# Nanobody recognition of a GIY-YIG domain protein

A phenylalanine on a β-strand, with leucine, isoleucine and lysine side chains nearby, marked the site studied here. The target was a GIY-YIG domain-containing protein from Bacillaceae, and the binder was a nanobody.

Target sequence: MIQEFQTPPAHHLYYAIFLLIEKECEVEIGKLGTYSFQRGVYVYVGSAKRNLKKRIERHICIEKKKRWHMDYIRPYGTILKIITYDDSLSECELAGKFIAKGKILVPRMGSSDCKCPSHFIYLGTPALPLTDEYIKSFNYK

Starting nanobody: QLQLVESGGGLVQAGGSMRLSCAASRNIKNAVVGWHRQAPGKQRELVADIYDGSTYYADSVKGRFTISRDNTKNTVYLQMNSLKVEDTAVYYCAAYDFEAGEEYWGQGTQVTVSS

Predicted structure:
């Protein structure tokens, strides 16, 4: 189910997309290879210099020609939350905050153009039951 | 660290109303916050949750319970109307904070509905 999205502030360049993978799966991530993904919450960190809203809307769509590493895992999960950020941190600094708390399962996923170890980070499997409905709003930092 | 403190529980007659409060020790705008309940001898179940204005309700409470959030007080409420004996349980506030990547649980508040 796809919901209408708010327009992010014009000065926001970065985003974090929180994805719930409800069932363990194995997925070929482009040319990075095939990886196992355990059940839990993951975050994908990215940026767009122009039209951040359209970039995020494209990531939300499942049916698309695959161009980014995120596109390969997208069909296996439900988006729970999207947060956009101003430029107070770089894309890699933002990813680093999540890396400090999480675990990298796919090295270099989403980070081929920078030195970050990965832009797709496993954040854990919470004990409380999250609903399987989409979260239907942006949050601004 | 996020602390959640429930209040508002107690004894109420069937058909009555009660409002539970969940006070958070810090800003919860990037968290899913919800109410879970556990009746004696039963598994804990999700009752309702709220994400940044979007709400979910279990079928057993839909139309009778309303969840809401007051961001100025970092507090989430559960308004419970048309209470039934079957609603008797310990009610727990829980939160999953996406930026922290962590879940938090309150200690619970008893709701007892008498016939």

Numbering runs sequentially along each chain, rather than by an antibody scheme. All structures and outcomes below were predicted by computation, and none was measured in the laboratory.

That phenylalanine, target F18, initially met F98 of the binder's CDR3 loop. Binder Y96, E103, H36 and W105 lay along the target loop from P126 to L130, while CDR2 reached target E133 and S137. Each mutant was built on and compared with the best design so far, called the template.

## 1. D52R+Y96F+E103D

After D52R+Y96F+E103D, predicted affinity was lower. In the template, binder D52 hydrogen-bonded to target S137, Y96 rested on target P126, L128 and L130, and E103 bonded to that loop's backbone. The shorter aspartate may have fallen short of the backbone, but the mutant could not be placed reliably, and no single swap could be blamed.

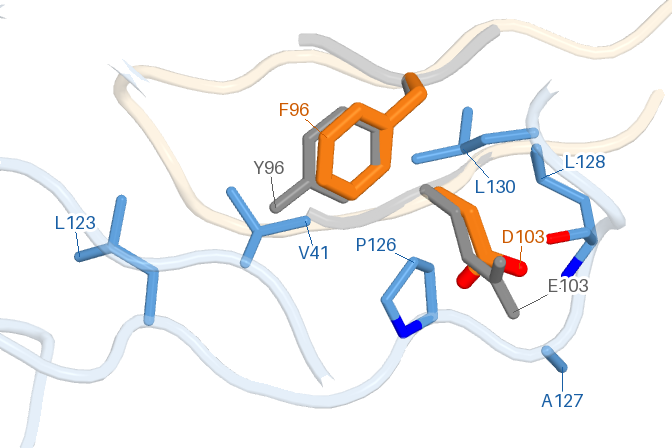
Y96F and E103D laid onto the template's pose near target P126, A127, L128 and L130, with old side chains gray, new ones orange and target residues blue. These views use one predicted model apiece and draw its polar contacts as dashes; only those that persist from model to model count as bonds in the text.

## 2. G101A

With G101A, modelled binding improved, and the mutant became the template. This CDR3 glycine had only grazed target L123, whereas alanine settled against it, suggesting that the methyl group filled a small hydrophobic gap. Binder N30 also gained contact with target K81.

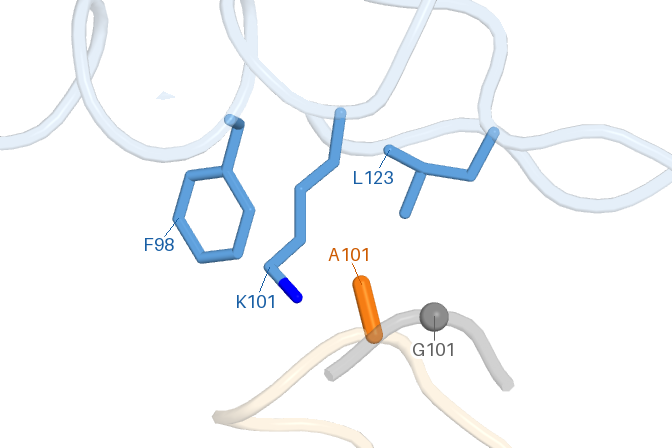
G101A beside target F98, K101 and L123.

## 3. F98L

Taken on its own, F98L appeared to disfavor predicted binding strongly. The binder's ring had nestled against target F18, L80 and K81, and with leucine no dependable complex emerged. Hydrophobicity alone was probably insufficient without the flat aromatic shape.

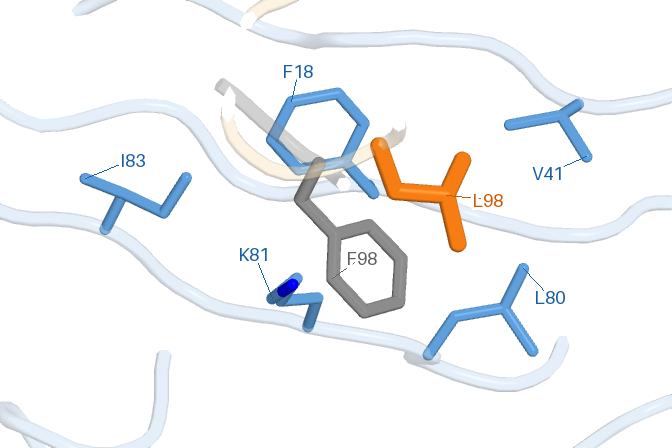
Binder F98L among target F18, L80, K81 and I83.

## 4. N30L+E99N

The pair N30L+E99N was flagged for a large predicted affinity loss. In CDR1, N30 had hydrogen-bonded to target K81 and leaned on K81 and I83, while E99 in CDR3 formed a salt bridge with target K97. Losing either polar interaction might explain the result, although the mutant's position was uncertain.

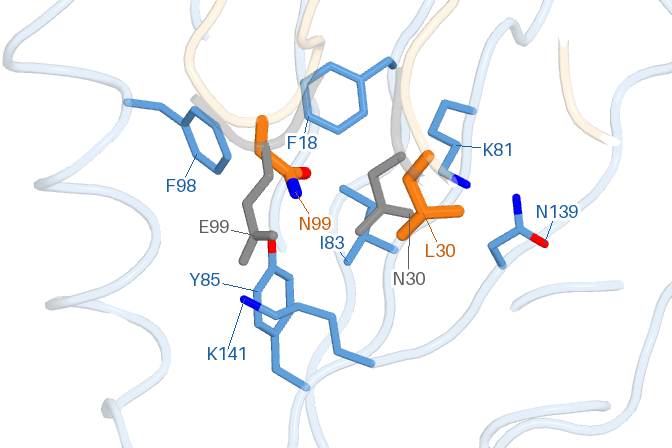
N30L and E99N laid onto the template's pose near target K81, I83, Y85 and K141.

## 5. Y56H

After Y56H, computed affinity was about the same, and the template kept tyrosine. In this CDR2 position, histidine preserved the contact with target E133, touched Y134 and hydrogen-bonded to T131. Binder E99, however, lost its salt bridge to target K97, perhaps offsetting those additions.

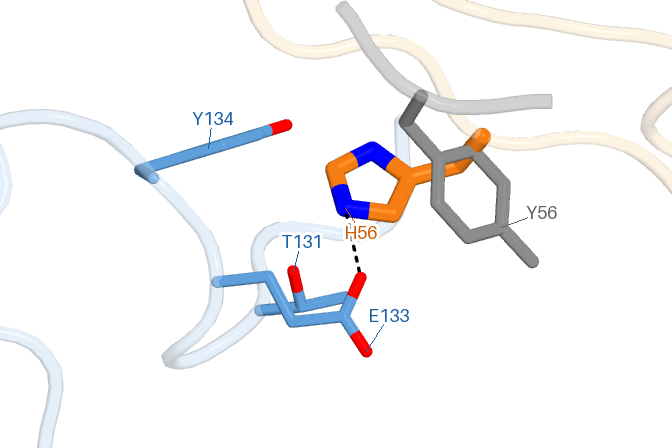
Y56H beside target T131, E133 and Y134.

## 6. Y51Q+S54T+Y56D

With Y51Q+S54T+Y56D, predicted binding improved, and all three CDR2 swaps were carried forward. Binder Q51 kept tyrosine's hydrogen bond to the target L80 backbone but gave up its packing against K81. Position 54 made no lasting contact before or after, and position 56 let go of target E133. Framework A94 gained contact with target L128, but these changes did not clearly explain the improvement.

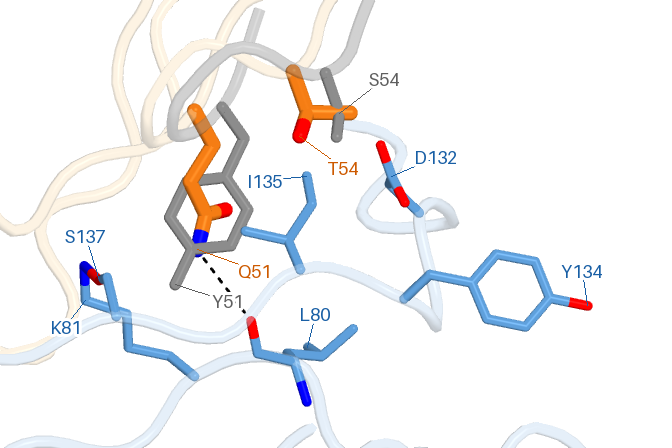
Y51Q and S54T with target L80, K81, Y134 and I135.

## 7. A100Y+E103I

Taken together, A100Y+E103I appeared to disfavor modelled binding severely, leaving no trustworthy pose. Binder A100 had just brushed target K101, while E103 lay against target P126 and hydrogen-bonded to the A127 backbone. An isoleucine side chain cannot make that bond, and tyrosine may have been too bulky, but the effects were not separated.

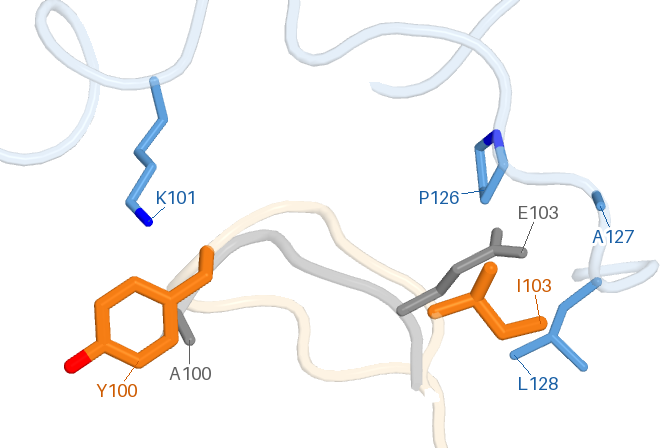
A100Y and E103I laid onto the template's pose near target K101, P126, A127 and L128.

## 8. K29S

For K29S, the prediction signalled a loss of affinity. This CDR1 lysine had only skimmed target K81, N139 and Y140, and serine skimmed K81 alone. The cost may have been indirect, since neighboring N30 lost its packing against target K81 and I83.

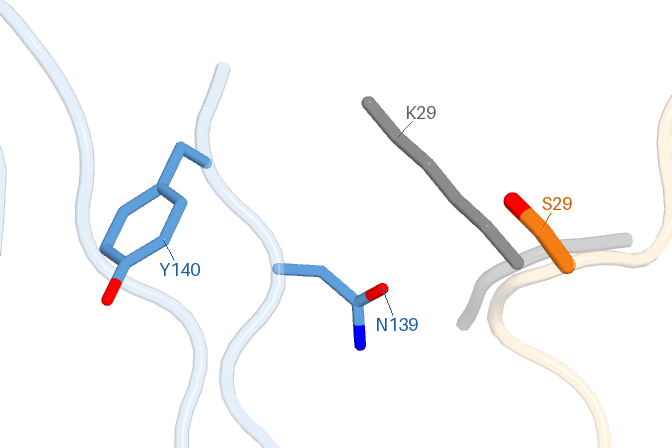
K29S near target N139 and Y140.

## 9. K29M+E99R+E103D

After K29M+E99R+E103D, expected affinity was far lower, and the complex was poorly defined. Binder E99 had paired with target K97 and K141, so arginine plausibly turned attraction into repulsion. Shortening E103, which bonded to the target A127 backbone, or replacing the peripheral K29 could also have contributed.

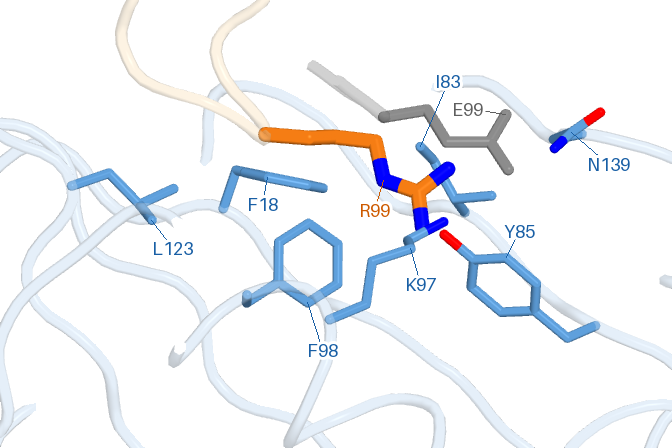
E99R laid onto the template's pose near target I83, Y85, K97 and F98.

## 10. N30I+F98Y

With N30I+F98Y, computed binding weakened sharply, and no reliable arrangement was found. Isoleucine removed the amide at a position that had hydrogen-bonded to target K81. Tyrosine added a hydroxyl to the ring beside target F18, where burying a polar group could be costly. Either swap might have been responsible.

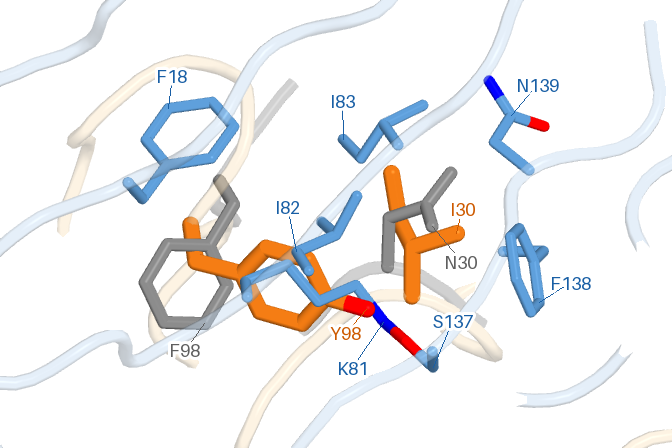
N30I and F98Y laid onto the template's pose near target F18, K81 and I83.

## 11. E99Y

Taken on its own, E99Y appeared highly unfavorable to predicted binding, and the mutant had no convincing pose. Tyrosine could not replace the salt bridges to target K97 and K141. This suggested a need for the acidic side chain, consistent with the earlier mutants containing E99N and E99R.

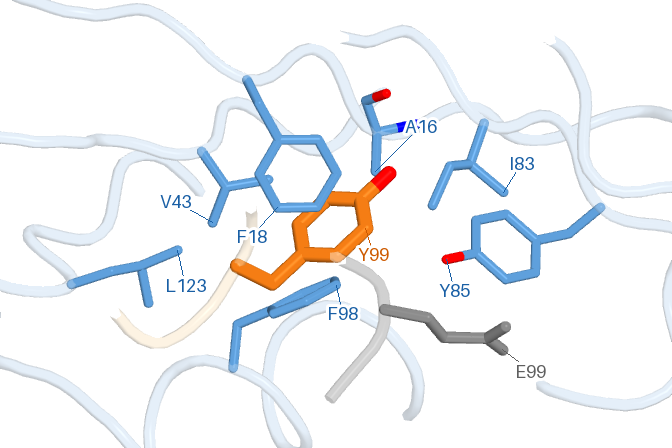
E99Y laid onto the template's pose near target F18, I83, Y85 and F98.

## 12. N30W+Q51F+A101E

The combination N30W+Q51F+A101E was flagged for a steep fall in predicted affinity, with the binding geometry unresolved. Large rings replaced the binder amides that had bonded to target K81 and the L80 backbone, and a charge replaced the methyl against target L123. Crowding and charge burial were both plausible causes.

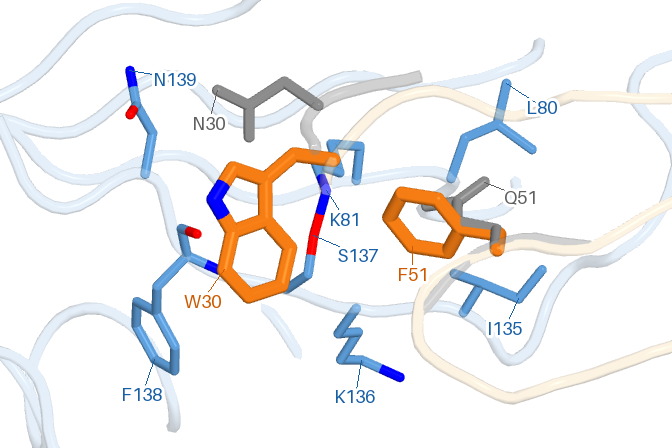
N30W and Q51F laid onto the template's pose near target L80, K81, I135 and S137.

## 13. D56Y

After D56Y, modelled affinity was higher, and tyrosine returned to the template. Where aspartate had made no stable contact, the ring rested on target E133, and binder D49 gained contact with target Y134. A ring probably suited this acidic neighbor better than another negative charge, implying that mutant 6 had improved despite Y56D.

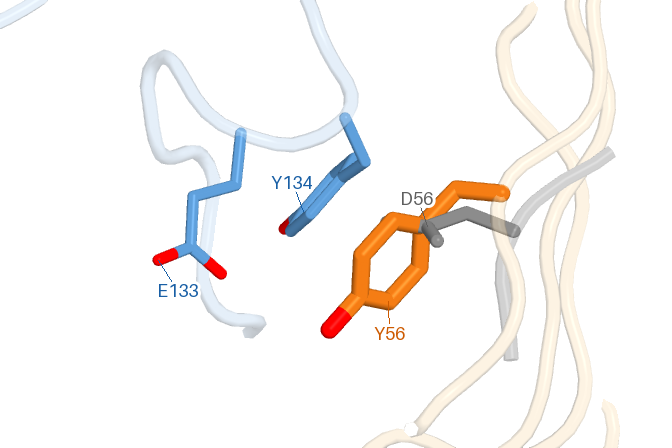
D56Y beside target E133 and Y134.

## 14. A100K

With A100K, predicted binding weakened greatly, and the nanobody could not be positioned with confidence. Alanine had made only glancing contact with target K101. Limited room would fit both this result and the mutant containing A100Y, and repulsion between the lysines may have added to the penalty.

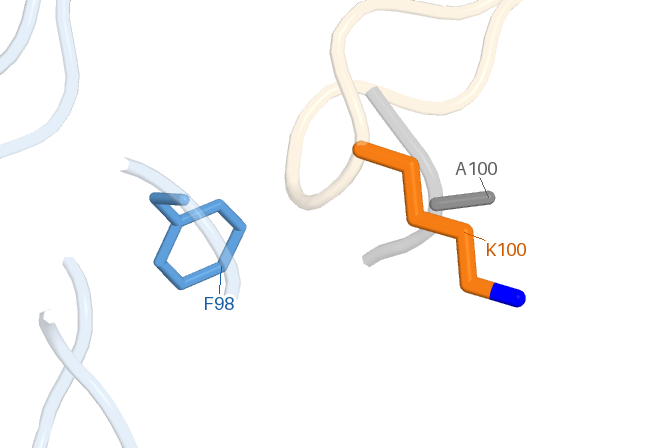
A100K laid onto the template's pose near target F98.

## 15. K29N

Taken on its own, K29N appeared neutral for computed binding, and the template stood. Asparagine, like lysine, scarcely reached target K81. The positive charge therefore seemed dispensable, although these faint contacts did not explain why serine had fared worse.

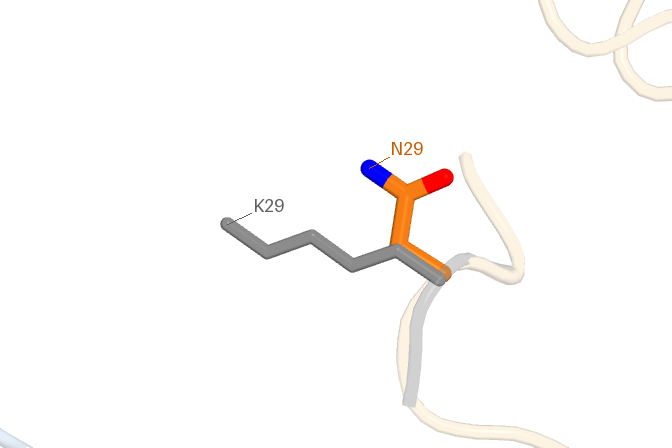
K29N, with no target residue close enough to be drawn.

## 16. K29N+Q51L

For K29N+Q51L, the prediction signalled an affinity gain, and both swaps were kept. Binder N29 still only grazed target K81. Leucine gave up the hydrogen bond to the target L80 backbone and lightly touched L80, K81 and I135. Elsewhere, binder E99 gained packing against target I83, while E102 lost packing against target K101. Since K29N alone had been neutral, Q51L was the likelier source of the gain, though its sparse contacts left the reason unclear.

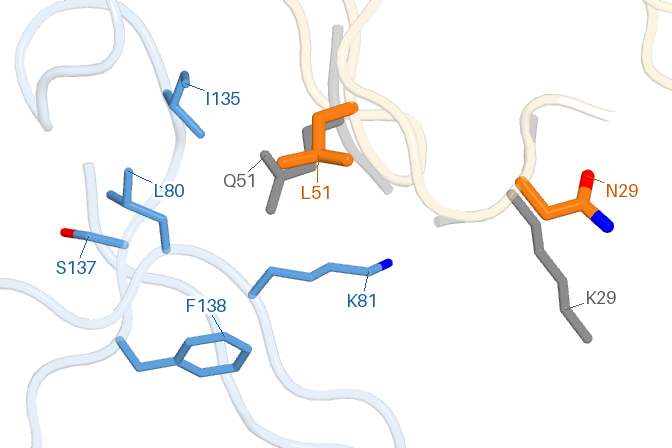
Q51L and K29N with target L80, K81, I135 and S137.

## The resulting design

Mutant 16 was the best overall, with far better predicted binding than the start. It carried K29N+Y51L+S54T+G101A.

Final nanobody: QLQLVESGGGLVQAGGSMRLSCAASRNINNAVVGWHRQAPGKQRELVADILDGTTYYADSVKGRFTISRDNTKNTVYLQMNSLKVEDTAVYYCAAYDFEAAEEYWGQGTQVTVSS

Its interface was modelled with confidence. Binder T54 now touched target M1 and hydrogen-bonded to K136, while binder D52 and E102 formed salt bridges with target K81 and K101, respectively. Binder E99 lay against target I83 and hydrogen-bonded to Y85.

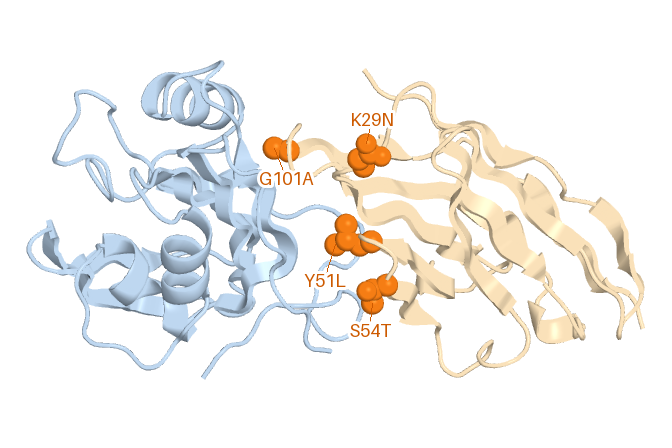
The whole final complex, with the target pale blue, the binder pale orange and side chains that differ from the start as orange spheres.

## What the target wants

The predictions favored an interface carried by CDR3. They called for phenylalanine at binder position 98 against target F18, glutamate at 99 near target Y85 and the surrounding lysines, and alanines at 100 and 101, the latter against target L123. Binder Y96 and E103 held the target's P126 loop, and N30 met target K81 and I83, although none of these three was varied alone.

In CDR2, the predictions favored a ring at 56 and probably leucine at 51, while the contribution of T54 was never isolated. They disfavored leucine at 98, loss of the acid at 99, long or bulky side chains at 100, aspartate at 56 and serine at 29.